# Substitutions in a minibinder against an ECF sigma factor

A tryptophan, its broad indole ring set beside a glutamate on a helix, was the most distinctive residue of this site. It belonged to the target, an ECF-subfamily RNA polymerase sigma-70 factor from Sunxiuqinia.

Target sequence: MAEVAKGDLKAYRYLFDHHFADLCNFLLIYLHDRNLAEELALDIFAYVWEKREDIAIKSSFRNYLYTAAKNQAVSHFRKQQKHFFTDLGIEAPDAVDPISAEYILENEELQQMINNAIDSLPAQSKRIYQMAWEQNLSYKEIANELGLSVKTVENHVGIALRKLREKLRPYYKQIFVFWMISNFF

The binder had 71 residues, forming two helices joined by a loop.

Starting sequence: SERRERLLQSIRVFQVLYDIFTDEAREIIEDAGDGPDGRRKVRFLLSKAFSFYSQFKKSQDEFNELLREED

Computed backbone of the complex, before any changes:
């Protein structure tokens, strides 16, 4: 990187030749669009050349590239999801900053949101929903264990899903940003 | 163990997110899912649900490996 900072075109080409394909493949896993992945990878390398004198590499150049790839993918994903948030009744993030502190969740914060949403469920619906995921039971098995009809179990799962959606929908922006960060690292 | 509990919570989180987004997709399909806008929303929601399912399976596999180590 020091040679690139001095404008050494051979050093820049060496970094490009050795990292570009891997960076494209990394972006392709999450973007599912080869042309877009190539465009963003090229933009990252263009930025490296443009800012070559100002870039502070605190770790490996590879780590720098994947951090930049993460930021570009998050920004692109957020822009494409704007209509999705509006259709769910959630204000889309308007900031041009790819990652806003307001929308960045820690793993423990997300766990607490999920646990609080589950705890807000009516007691029987909560019990039935937790049996389905904790014990991996079918609705028929839950019905047999609780002495209920399968239809009653289905109704309780429907109640649980509806209330969970209502409780968590205000946080979908943060959940999507968390998802994007988790999938890149 | 504390690691065991953290893995269980991760499994819970990803399972709930999978359930929610598949249920959102189901509702869109039932309401009017044949339009281009409806198909786009469903594809997006299912893509997210499958990603959460993949995270759920990863956490579940790691939890199962932890249990084998403790036995």
């Amino acid at each position: 990187m020091a040679e690139v900072a001095k404008g050494d075109l051979k050093a820049y080409r060496y970094l490009f030749d050795h990292h570009f394909a891997d960076l494209c493949n990394f972006l392709l896993i999450y973007l599912h669009d080869r042309n877009l992945a190539e465009e963003l990878a090229l933009d990252i390398f263009a930025y490296v050349w443009e800012k070559r004198e100002d870039i502070a590499i605190k770790s490996s150049f590879r780590n720098y590239l994947y951090t930049a790839a993460k930021n570009q993918a998050v920004s692109h994903f957020r822009k494409q999801q704007k209509h999705f948030f509006t259709d769910l009744g959630i204000e889309a993030p308007d900031a041009v900053d790819p990652i806003s502190a307001e929308y960045i969740l820690e793993n423990e914060e997300l766990q607490q949101m999920i646990n609080n949403a589950i705890d807000s469920l009516p007691a029987q619906s909560k019990r039935i929903y937790q049996m389905a995921w904790e014990q991996n039971l079918s609705y028929k098995e839950i019905a047999n264990e609780l002495g209920l009809s399968v239809k009653t179990v289905e109704n309780h799962v429907g109640i649980a899903l509806r209330k969970l959606r209502e409780k968590l929908r205000p946080y979908y922006k943060q959940i999507f940003v968390f998802w994007m960060i988790s999938n890149f690292f | 163990s504390e690691r065991r509990e953290r893995l269980l919570q991760s499994i819970r989180v990803f399972q709930v997110l999978y359930d929610i987004f598949t249920d959102e997709a189901r509702e869109i399909i039932e309401d009017a899912g044949d339009g281009p806008d409806g198909r786009r929303k469903v594809r997006f929601l299912l893509s997210k649900a499958f990603s959460f399912y993949s995270q759920f399976k990863k956490s579940q596999d790691e939890f199962n490996e932890l249990l084998r180590e403790e036995d």

All structures and binding effects described here were inferred by computation, not observed in experiments. Each mutant was built on and compared with the working design, the best binder up to that point.

## Q15R

Against the target, the Q15R form was predicted to outperform the starting design, which had no reliably modelled binding position. The new arginine on helix 1 lay against target W133. Arginine's flat, charged tip suits an aromatic ring and may have helped seat the helix. Q15R was kept.

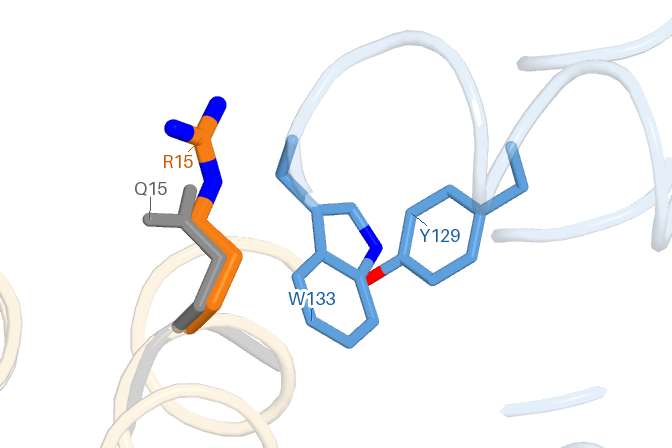
Q15R near target Y129 and W133, with the old side chain gray, the new one orange and target residues blue. Here and below, any dashes link polar atoms that lie close in one sampled model; the text follows the consensus of the predictions, so the two can differ.

## R40Q

In silico, the R40Q mutant's affinity matched the working design's. Glutamine gave up a salt bridge from helix 2 to target D87, while binder K48 gained contact with target F176. The bridge seemed dispensable or compensated for. R40 stayed.

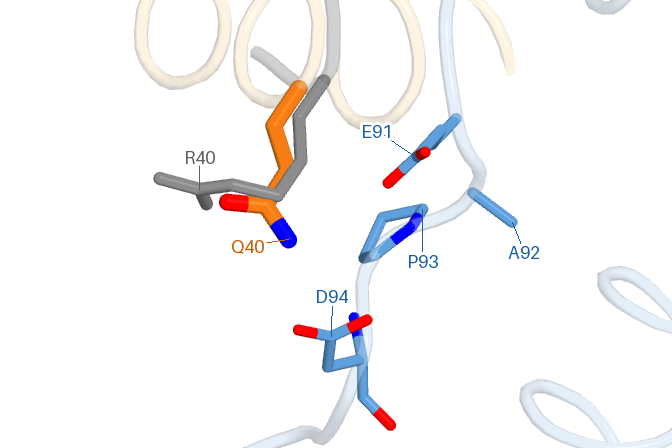
R40Q near target E91, A92, P93 and D94, with the old binder overlaid on the new pose.

## Q9E

Introducing Q9E left predicted binding intact. On helix 1, glutamate still rested against target Q111 but lost glutamine's hydrogen bond to target N115, while binder R40 picked up target H83. The substitution was not kept.

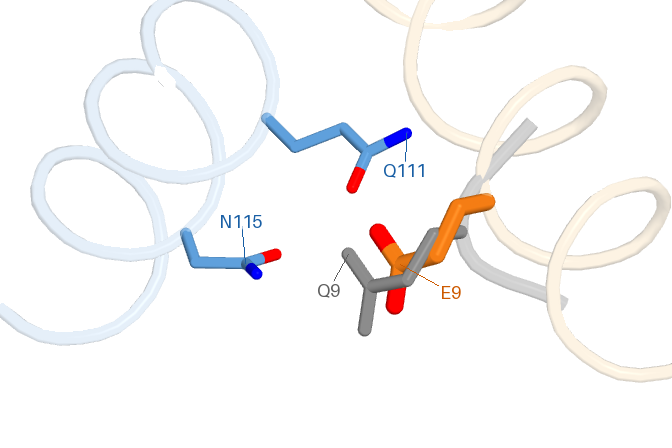
Q9E beside target Q111 and N115.

## R12L

The R12L form was predicted to perform far worse than the working design. From helix 1, arginine had touched target I118 and W133, hydrogen-bonded to N115 and formed a salt bridge with E134. The mutant could not be placed reliably, perhaps because leucine offered hydrocarbon without a polar tip. R12 stayed.

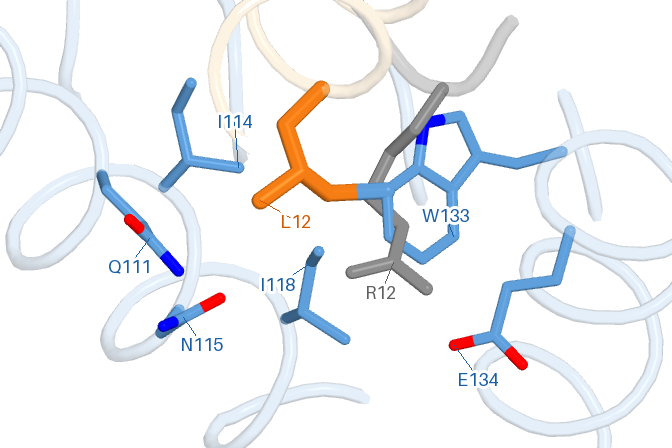
R12L among target I114, N115, I118, W133 and E134.

## Q9E, R15A, F44M and K48R

This mutant's computed affinity declined. Binder Q9 had contacted target Q111 and N115, while binder R15, F44 and K48 had met the target's aromatic W133, F84 and W179, respectively. No dependable complex emerged, and the set was dropped. Q9E had been harmless alone, which cast suspicion on the others without singling one out.

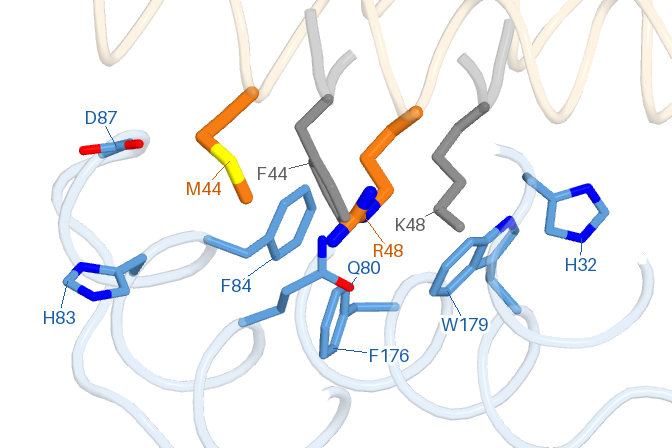
K48R and F44M near target F84, D87, F176 and W179.

## R15L and E24V

Introducing R15L and E24V sharply lowered predicted binding. On helix 1, E24 had formed salt bridges with target R165 and R169 and a hydrogen bond to Y172, none of which valine could supply. The arginine facing target W133 went too, so either loss might explain why no convincing pose remained. Neither substitution was kept.

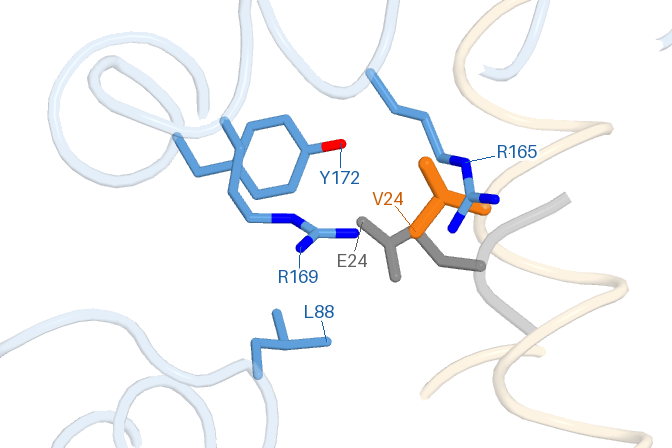
E24V overlaid on the earlier pose, near target R165, R169 and Y172.

## L17P

The L17P form performed worse in the predictions. Leucine had nestled against target I175, and the mutant had no trustworthy pose. Proline lacks a backbone amide hydrogen, so it may have distorted helix 1 besides removing a hydrophobic contact. L17 stayed.

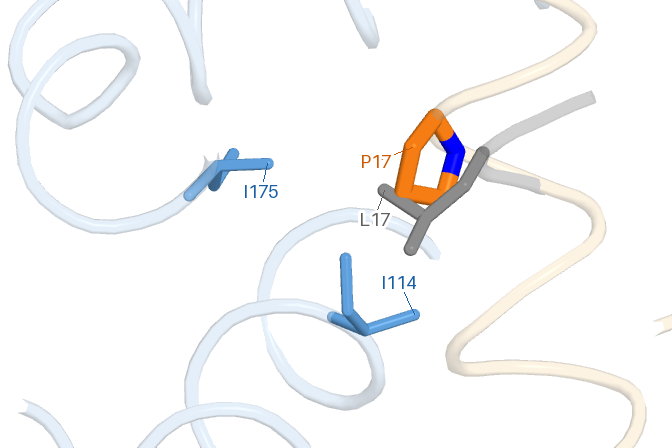
L17P beside target I114 and I175.

## V13A, R15E, E27V and F44I

In silico, this mutant's affinity fell steeply. Binder V13 had fitted against target L110, Q111 and I114, and binder E27 had paired with target R165. The residues facing target W133 and F84 changed as well. Lost bulk, altered charge or both could explain the failure to find a credible complex. The set was discarded.

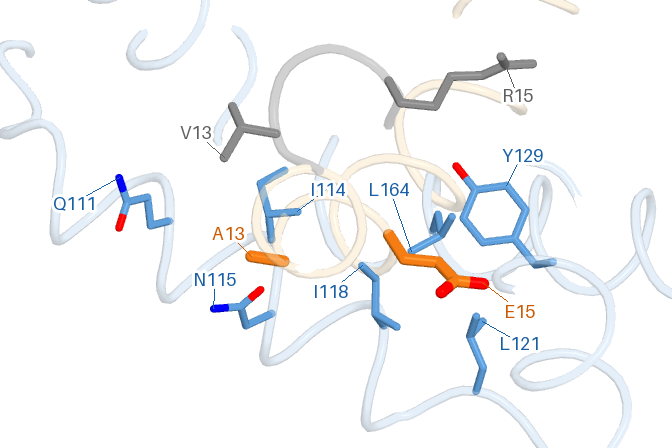
V13A and R15E overlaid on the earlier pose, near target Q111, I114, I118 and Y129.

## S47T

Introducing S47T raised predicted binding. Neither residue at this helix 2 position touched the target consistently, so direct contact did not explain the gain. Elsewhere, binder F21 reached target I175 and binder S51 hydrogen-bonded to target N183, suggesting an indirect effect. S47T was carried forward.

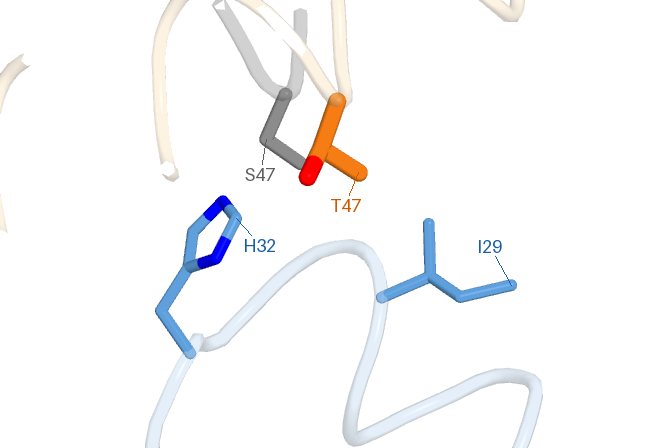
S47T with target I29 and H32.

## K41A

Against the target, the K41A form was predicted to do worse. Lysine on helix 2 had leaned against target D87, whereas alanine made no lasting contact and the binder shifted. Lysine's reach, or its charge near an aspartate, probably helped. K41 stayed.

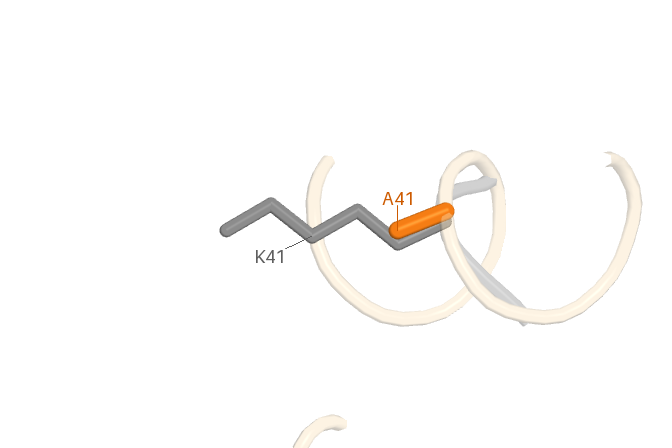
K41A with the old binder overlaid on the new pose and no target residue close enough to draw.

## R12K, A32R, F56Y and Q60R

This mutant's modelled affinity improved, and it sat differently on the target. Binder K12 retained the hydrogen bond to target N115 and contact with I118 and W133, though not I114. Unlike leucine, lysine preserved a long chain with a polar tip.

On helix 2, R60 hydrogen-bonded to the backbone of target W133 and E134, where glutamine had reached only W133. Binder Y56 merely grazed target W133 and N136, whereas phenylalanine had rested against W133. Binder position 32, in the loop, had no regular partner before or after. All four were kept, though none could be credited individually.

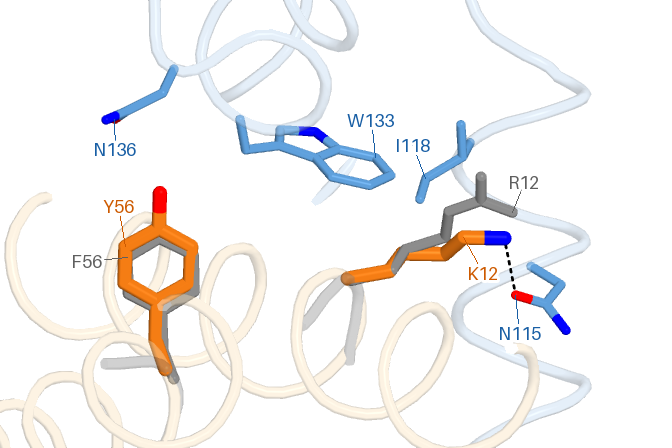
R12K and F56Y near target N115, I118, W133 and N136, with the old binder overlaid on the new pose.

## R40F

Introducing R40F left expected binding about the same. Binder R40 had no stable target partner by then, and phenylalanine found target W179 and M180. The pose moved, and binder V13 met target Q111. These added contacts brought no clear benefit, so R40 stayed.

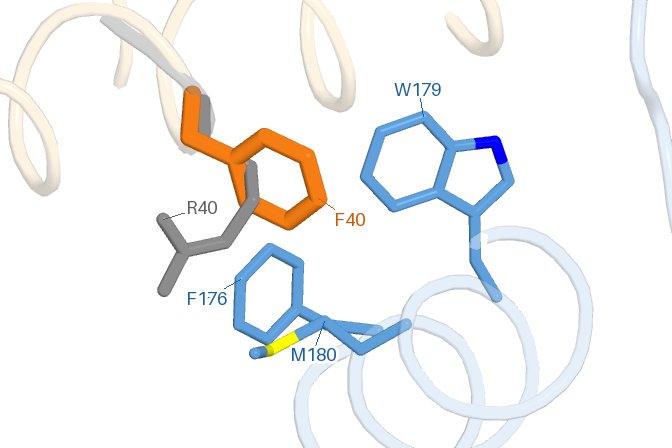
R40F near target F176, W179 and M180, with the old binder overlaid on the new pose.

## E27D and K48M

The form carrying E27D and K48M was predicted to outperform the working design. The shorter aspartate preserved the salt bridge to target R165. Methionine touched target F84, F176 and W179, where lysine had met only W179. A flexible, uncharged chain plausibly suited this aromatic cluster, although neither substitution was tested alone.

As the pose adjusted, binder K12 gained target I114, binder V13 gained target L110 and Q111, and binder F14 left target A101, I104 and L105. Both substitutions were kept.

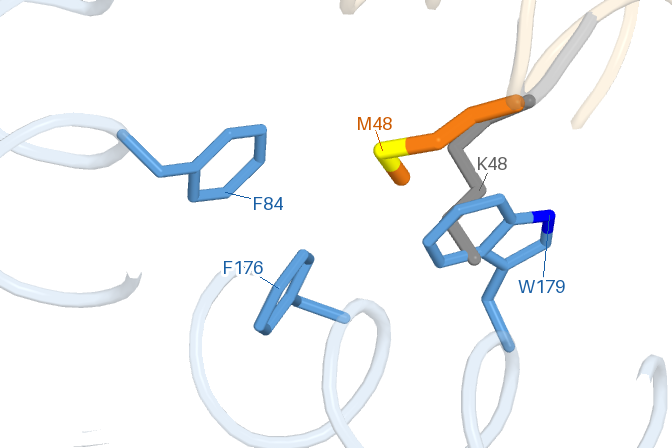
K48M among target F84, F176 and W179, with the old binder overlaid on the new pose.

## Q9E and I20V

In silico, this mutant's affinity was on par with the working design's. Binder E9 traded contact with target Q111 for a hydrogen bond to N115. On helix 1, the smaller valine lost target L168 but retained L164, R165 and Y172. Binder V16 gained target L164, and binder T47 gained target H32 and F77, possibly compensating. Neither substitution was kept.

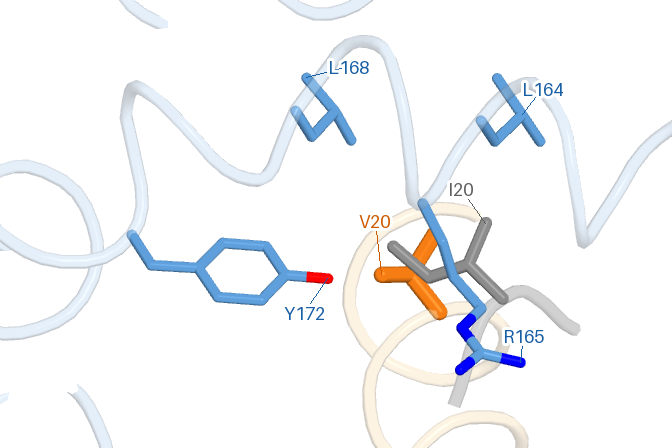
I20V beside target L164, R165, L168 and Y172.

## K12L, R15W, F21I and Y56Q

Introducing these substitutions greatly lowered predicted binding and left no reliable pose. Binder K12, R15 and, marginally, Y56 had all touched target W133, while binder F21 had lain against target Y172 and I175. Leucine at position 12 was a suspect, given R12L, but the others could have contributed. All were dropped.

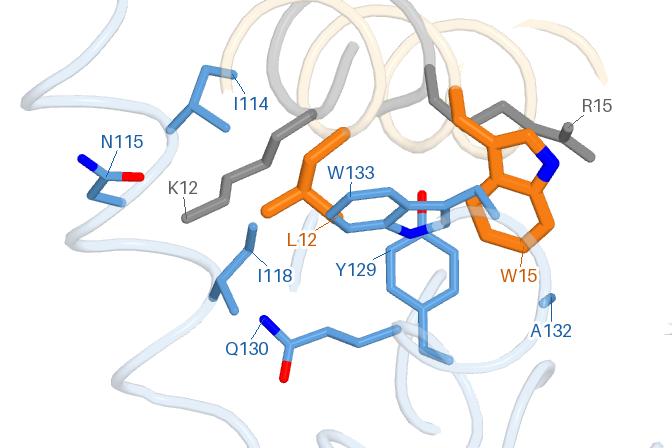
K12L and R15W overlaid on the earlier pose, near target N115, I118, Y129 and W133.

## L66V

The L66V form was predicted to perform on a par with the working design. Neither side chain, near the end of helix 2, held any regular target contact, which probably explained the tolerance. L66 stayed.

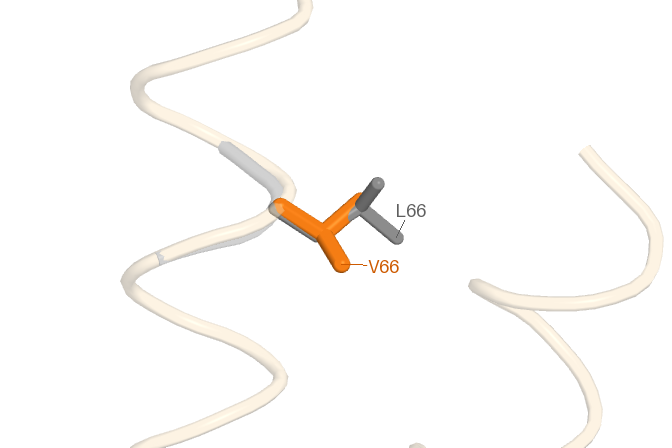
L66V with the old binder overlaid on the new pose and no target residue near enough to show.

## M48F and F52L

This mutant's computed affinity declined. On helix 2, F48 retained target F176 and W179 but lost F84, and binder L52 retained target W179 but lost I175 and F178. Binder V16 also left target I118. A stiffer residue at 48, a smaller one at 52, or both may have spoiled the fit. Neither was kept.

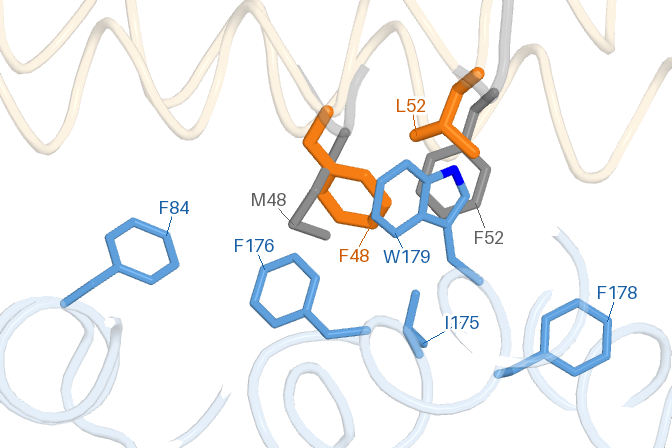
M48F and F52L among target F84, I175, F176, F178 and W179.

## What this target wanted from a binder

The best design carried R12K, Q15R, E27D, A32R, S47T, K48M, F56Y and Q60R. It was predicted to bind far better than the start, through a confidently modelled interface.

Final sequence: SERRERLLQSIKVFRVLYDIFTDEARDIIEDRGDGPDGRRKVRFLLTMAFSFYSQYKKSRDEFNELLREED

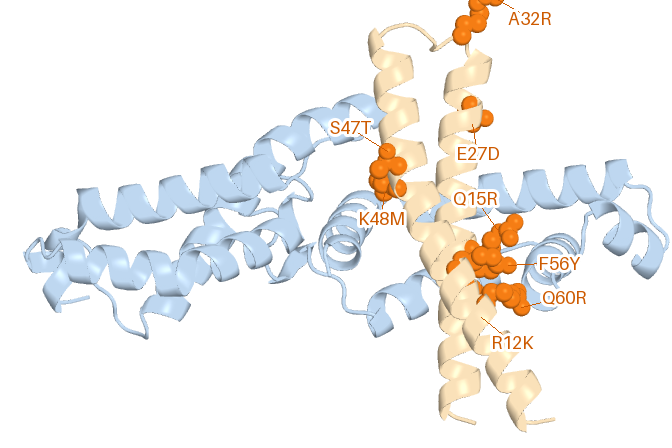
The final complex, with the target pale blue, the binder pale orange and side chains that differ from the start as orange spheres.

Around target W133, the predictions favored long, positively charged binder residues: arginine at 15, and lysine or arginine at 12, which also reached target N115. Further along helix 1, acidic residues at 23, 24 and 27 paired with target R165, and binder E24 also with target R169. Hydrophobic binder residues V13, V16, L17, I20 and F21 covered a target surface including I114, I118, Y172 and I175.

On helix 2, the favored design set hydrophobic F44, M48 and F52 against the target's aromatic patch around F84 and W179. Lysine was preferred to alanine at 41, beside target D87, and threonine to serine at 47. Binder positions 9, 40 and 66 tolerated the single substitutions tried.

The predictions argued against leucine at 12 and proline at 17. Less directly, because the evidence came from combined substitutions, they also argued against replacing R15, removing the acids facing target R165, or pairing M48F with F52L.